A glycine sits in a loop just past the end of a helix on the target, the UPF0235 protein Mthe_1512 from Methanothrix. With no side chain, it leaves its backbone open to an approaching binder, here a nanobody.

Target: MKSLIVNFLSQCCEYAVVKTLDDAIERHPDGVVLHIDVIPGSSELVVPAGFNAWRGSIEVRLTERADKGKANRQLLQEISRAFGLTQGDVEIMSGHRSQRKVVLMRGIDAESVLAALRRSIR

Starting nanobody: QVQLVETGGGLVQAGGSLRLSCATSGFIDDIFFRGWYRQAPGKERELVASIISSGRTNYADSVKGRFTISRDNAKNTISLEMNSLKPDDTAVYYCNIKTGLGDAHQNWGQGTQVTVSS

Predicted complex (target, then binder):
Amino acid sequence: MKSLIVNFLSQCCEYAVVKTLDDAIERHPDGVVLHIDVIPGSSELVVPAGFNAWRGSIEVRLTERADKGKANRQLLQEISRAFGLTQGDVEIMSGHRSQRKVVLMRGIDAESVLAALRRSIR
Amino acid sequence: QVQLVETGGGLVQAGGSLRLSCATSGFIDDIFFRGWYRQAPGKERELVASIISSGRTNYADSVKGRFTISRDNAKNTISLEMNSLKPDDTAVYYCNIKTGLGDAHQNWGQGTQVTVSS
Repeated sequence: MKSLIVNFLSQCCEYAVVKTLDDAIERHPDGVVLHIDVIPGSSELVVPAGFNAWRGSIEVRLTERADKGKANRQLLQEISRAFGLTQGDVEIMSGHRSQRKVVLMRGIDAESVLAALRRSIR
Repeated sequence: QVQLVETGGGLVQAGGSLRLSCATSGFIDDIFFRGWYRQAPGKERELVASIISSGRTNYADSVKGRFTISRDNAKNTISLEMNSLKPDDTAVYYCNIKTGLGDAHQNWGQGTQVTVSS
């Protein structure tokens, strides 16, 4: 009983271990995948707005509402601007109808993305 | 305080070449991005070419095969070799560096005019 309870609590504590900025990015043959939590309809545009340690995602505040793809278009524009990418190098791979986005950035490497994120997020 | 100064702009006939140079003064750590942007009258500023800290380069489709970005860390310069110039390349060219994300983490030069006549 105590051994099973201690093991369960240990697993729960280990499972609750927070993620790091490394967990928000993935290497891809064409570039880097970025995991993003979008907060649409904000009073200010903030890129990045923070890091969600539970999901391992970059938080982004957008001023466009989640309406008729407006927030998605703003997200792609702002990510490309932030990382200095050309138009068309940034695409949503999944989560088009979700605040949780998976975004591919072409022509950039993971080390450069991670360095930029670390500089920008305390 | 960091300053970026572009040189090498001018008037050139279509098919010609120019080399832009950007001198960086002041102390900057952790530059992840160095790039050239351009802005034609009535158009938005667009990324033309970039080189990131790993040395990987990126180019706008409109300039691929014609433009080459390079850096010289010893001289703190960023260069753009522009060949086979077209009238559509006419714009003010700006040097840019990024140390992080957002406007607060980047620096711009004042720009240099490139004019390509037919």

Numbering runs sequentially along each chain, with no antibody scheme. The structures are models, and every effect on binding is a computed judgment of a modelled interface, never a measurement.

The glycine is target G84. Nearby are helix residues A82 and F83, a second helix running through S112, A116, R119 and S120, and a loop from G107 to D109. Each candidate alters the parent, meaning the best design so far.

## Candidate 1: L101->M

The binder's L101, in CDR3, rests against target P48, A82, F83, A116 and S120, with a backbone hydrogen bond to S120. Following L101->M, the nanobody is predicted to bind much more weakly. No reliable bound arrangement emerges. Methionine is also hydrophobic, though more flexible, so chemistry alone does not explain a loss this large.

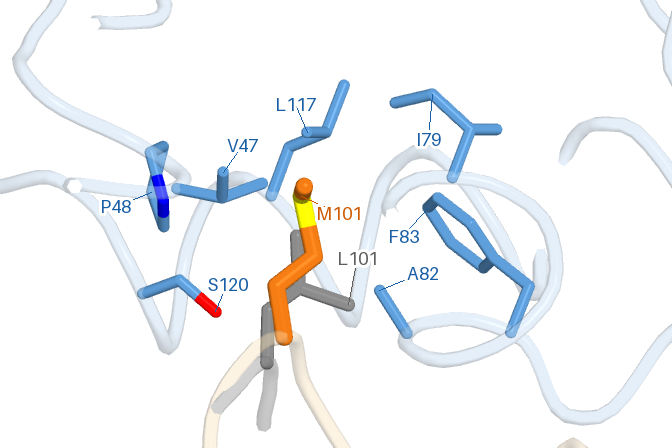
L101->M near target P48, A82 and F83, with the old side chain gray, the new one orange and target residues blue. Here and below, any dashes link polar atoms that lie close in one sampled model; the discussion ignores those that don't recur across predictions.

## Candidate 2: F33->Y

F33, in CDR1, lies against target G84. Predicted binding under F33->Y is impaired. Tyrosine keeps that contact, but the binder's framework residue L47 loses target L85. The extra hydroxyl may need room that the interface lacks.

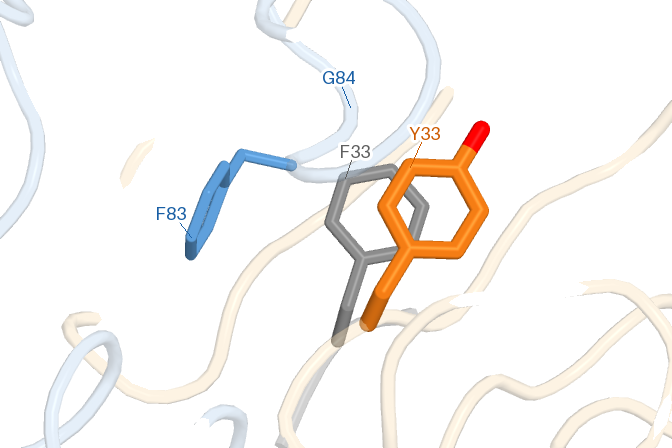
F33->Y beside target F83 and G84.

## Candidate 3: S50->M

S50, in CDR2, only grazes target G84. Relative to the parent, S50->M makes a far poorer predicted binder, with no dependable placement on the target. A long side chain here probably crowds the approach to the glycine loop.

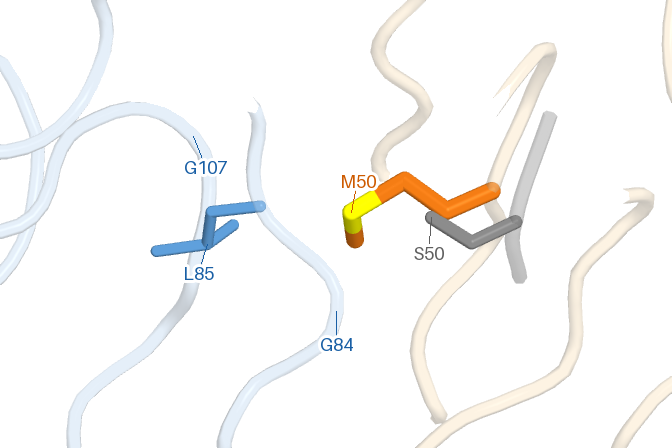
S50->M near target G84, L85 and G107.

## Candidate 4: G100->R

G100, in CDR3, makes glancing contact with target A116, R119 and S120. Following G100->R, computed binding is sharply reduced. The modelled complex is too uncertain to assign contacts. Added bulk or lost backbone freedom could be responsible, and a positive charge near R119 may add to the cost.

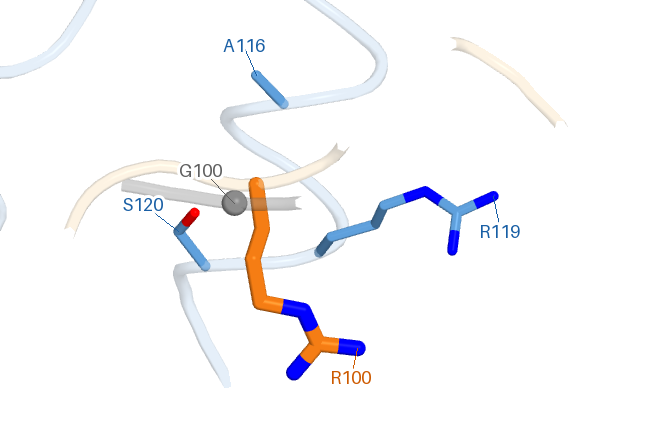
G100->R facing target A116, R119 and S120.

## Candidate 5: F32->Y

F32, in CDR1, leans on target A116. With F32->Y, the nanobody is expected to bind much more weakly, and it finds no convincing position on the target. A hydroxyl is costly to bury without a partner, so this spot may prefer a wholly nonpolar ring.

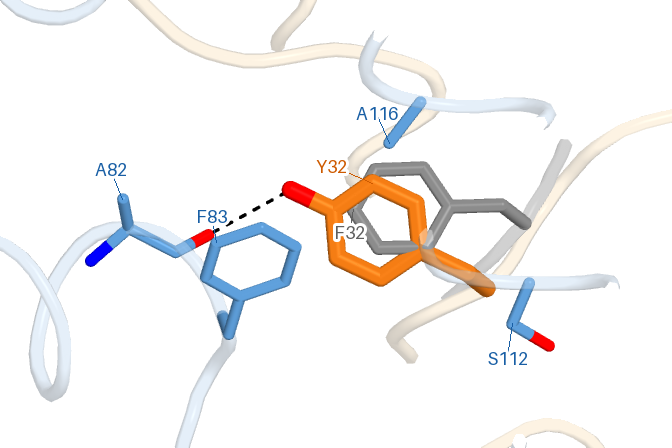
F32->Y among target F83, S112 and A116.

## Candidate 6: S54->G

S54, in CDR2, hydrogen-bonds to target D109. Under S54->G, predicted binding is improved, and this candidate becomes the parent. Glycine only brushes D109, so the contacts do not explain the gain. Its backbone freedom may let CDR2 settle more comfortably.

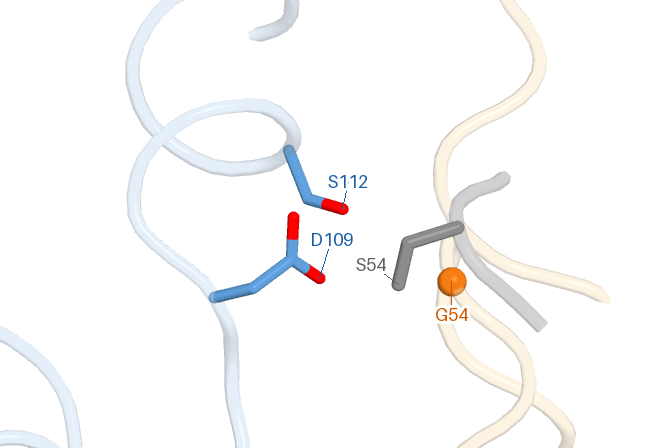
S54->G next to target D109 and S112.

## Candidate 7: L101->F

The binder's L101 still occupies the patch formed by target P48, A82, F83, A116 and S120. L101->F makes the nanobody a far poorer predicted binder than its parent. No trustworthy complex results. A rigid ring is plausibly too broad for the space leucine fills.

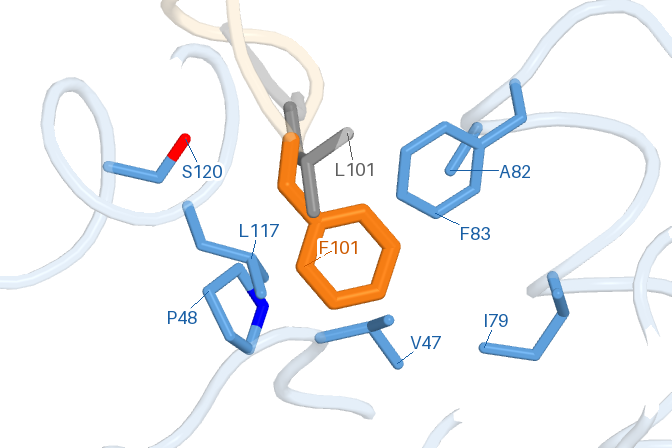
L101->F near target P48, A82, F83 and S120.

## Candidate 8: F33->A

The ring of binder F33 covers target G84. Following F33->A, computed binding is essentially unaltered, and the parent stays. Alanine makes no lasting contact, but binder S50 gains a hydrogen bond to the G84 backbone and L47 reaches target T86. At target R119, binder D30 gains packing while binder D29 loses a backbone hydrogen bond. The ring seems dispensable in this parent, perhaps because its neighbors compensate.

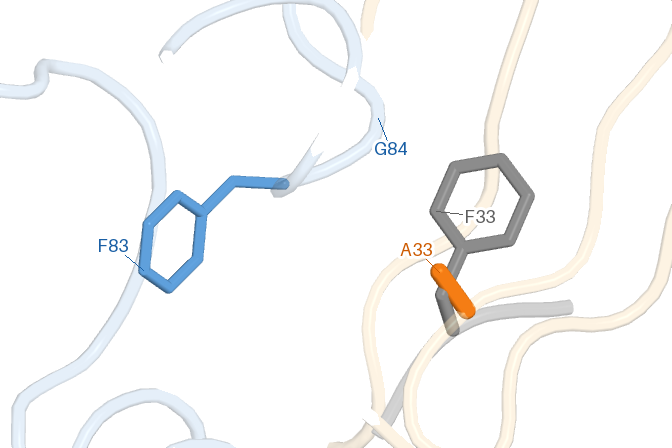
F33->A beside target F83 and G84.

## Candidate 9: I52->F

I52, in CDR2, touches target I108. Following I52->F, the nanobody is predicted to bind much more strongly. This is the new parent, carrying S54->G/I52->F.

Phenylalanine reaches target L85 and S112 as well as I108, and binder R56 gains a hydrogen bond to the backbone of target D30. The ring probably fills a largely hydrophobic gap that isoleucine leaves partly empty. The gain comes even though target R119 loses its backbone hydrogen bond with binder D29 and its salt bridge with binder D30.

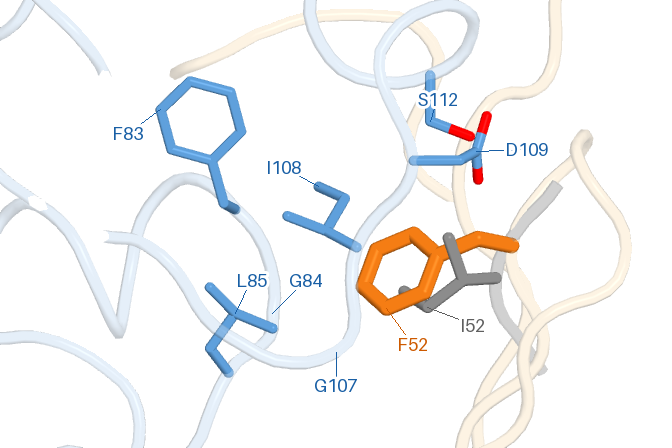
I52->F among target L85, I108 and S112.

## Candidate 10: F32->R

In this parent, binder F32 contacts target F83, S112 and A116. Predicted binding under F32->R is severely impaired. Arginine hydrogen-bonds to the backbones of A82 and F83, bonds to S112 through its own backbone, and lies along S112 and A116. Binder D30 also regains its salt bridge with target R119. These polar gains apparently cannot pay for burying a charge and losing the ring's packing on F83.

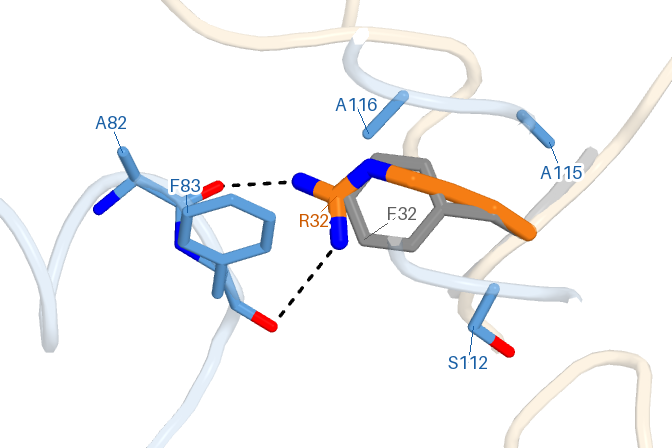
F32->R near target A82, F83, S112 and A116.

## Candidate 11: F33->W

The binder's F33 still sits on target G84. Relative to the parent, F33->W gives a far poorer binder by prediction. Tryptophan keeps the contact and adds a hydrogen bond to the G84 backbone. However, binder G54 loses a backbone hydrogen bond to target D109, and R56 loses its bond to target D30. The larger ring may push CDR2 out of place.

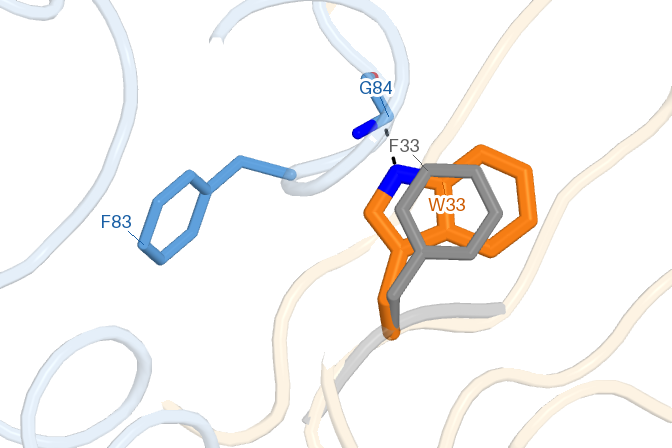
F33->W beside target F83 and G84.

## Candidate 12: G100->Y

The binder's G100 skims target A116, R119 and S120. Following G100->Y, modelled binding is reduced. Tyrosine lies against R119, binder D30 recovers its salt bridge there, and binder K98 bonds to the backbone of target R81. The new contacts do not account for the decline. Since arginine also fares worse, this loop may depend on glycine's small size or flexibility.

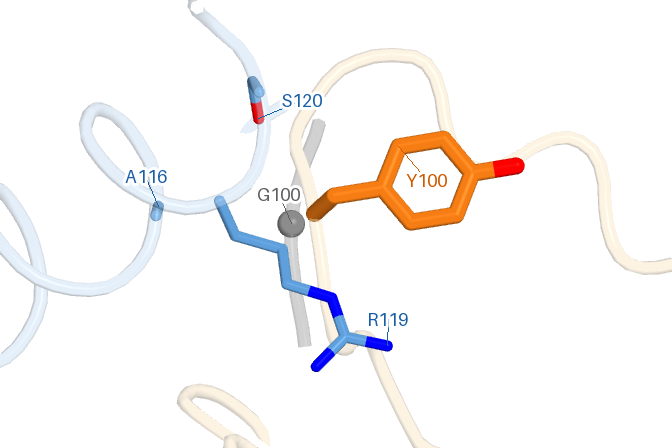
G100->Y facing target A116, R119 and S120.

## Candidate 13: F33->Y

Binder F33 rests on target G84, and this time tyrosine enters a parent carrying both CDR2 changes. With F33->Y, the nanobody is expected to bind much more weakly. The G84 contact survives, but binder N58 stops packing against target G107. Enlarging this residue again appears to disturb contacts elsewhere, whereas shrinking it was tolerated in the previous parent.

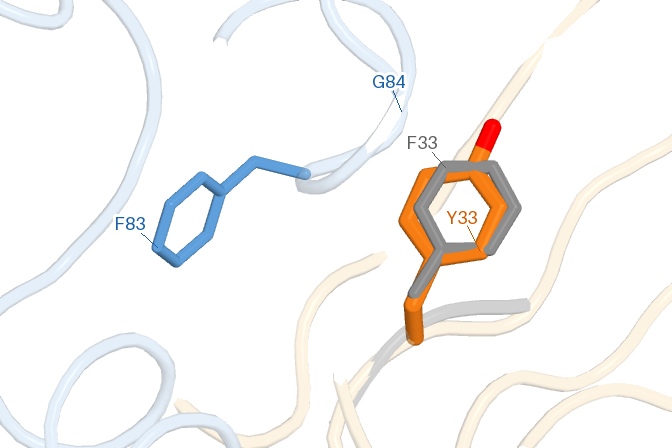
F33->Y in the newer parent, beside target F83 and G84.

## Candidate 14: F32->M

Binder F32 spans target F83, S112 and A116. Under F32->M, computed binding is greatly impaired. Methionine keeps S112 and A116 but misses F83. Target R119 gains a salt bridge from binder D30, plus packing and a backbone hydrogen bond from T99. Hydrophobicity alone seems insufficient at position 32, so the ring's shape probably matters.

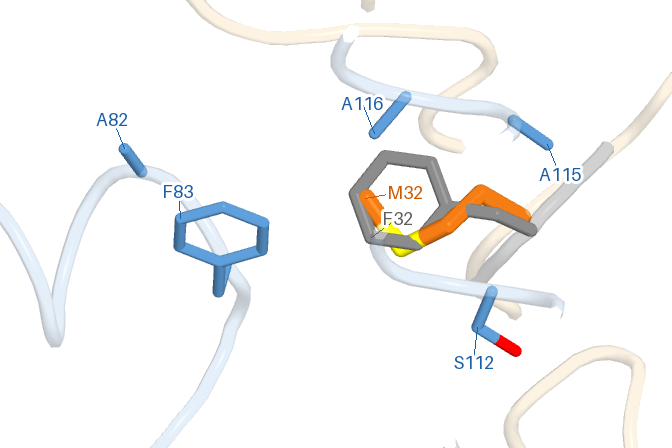
F32->M among target F83, S112 and A116.

## Candidate 15: F32->N

The parent's F32 again bridges target F83 and the helix bearing S112 and A116. F32->N makes the nanobody a far poorer predicted binder. Asparagine touches S112, A115 and A116 and makes a backbone hydrogen bond to S112, but it too misses F83. A short polar side chain likely leaves this nonpolar surface underfilled.

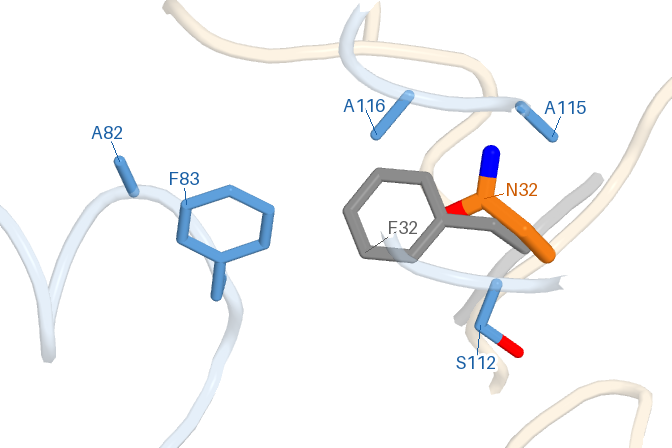
F32->N near target F83, S112, A115 and A116.

## Candidate 16: L101->M

Binder L101 contacts target P48, A82, F83, A116 and S120, with its backbone bonded to S120. Following L101->M, predicted binding is about unaltered, and the parent stays. Methionine trades A116 for target V47 and keeps the rest, while binder D103 gains a salt bridge with target R81. The same change was very costly in the starting design, so the improved CDR2 may anchor the complex well enough to accommodate it.

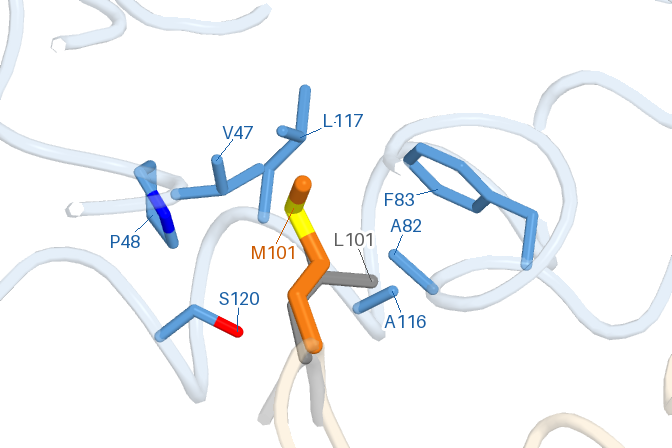
L101->M in the newer parent, near target V47, P48, F83 and S120.

## What the target asks of a binder

The best design is candidate 9, carrying S54->G/I52->F, and it is predicted to bind far better than the start, with a confidently modelled interface.

Final nanobody: QVQLVETGGGLVQAGGSLRLSCATSGFIDDIFFRGWYRQAPGKERELVASIFSGGRTNYADSVKGRFTISRDNAKNTISLEMNSLKPDDTAVYYCNIKTGLGDAHQNWGQGTQVTVSS

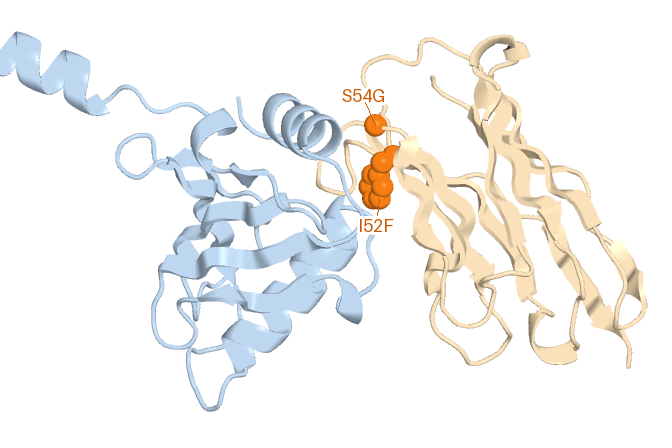
The whole final complex, with the target pale blue, the binder pale orange and the side chains that differ from the start as orange spheres.

The predictions favor three hydrophobic anchors on the binder. Position 52 does best with phenylalanine, reaching target L85, I108 and S112. Position 32 needs phenylalanine across target F83, S112 and A116, as neither tyrosine, arginine, methionine nor asparagine replaces it. Position 101 suits leucine against target P48, A82, F83, A116 and S120, with methionine tolerated only in the improved background and phenylalanine disfavored.

Around these anchors, the models prefer small residues: glycine at binder positions 54 and 100, and serine over methionine at 50. CDR2 supplies hydrogen bonds, from S53 to target S112, G54 to target D109, R56 to the backbones of target P29 and D30, and N58 to the backbone of target G107.

The predictions argue against anything larger than phenylalanine at binder position 33, opposite target G84. They also argue against trading good packing for extra polar bonds, since the salt bridge to target R119 returns in several poorer candidates and is absent from the best.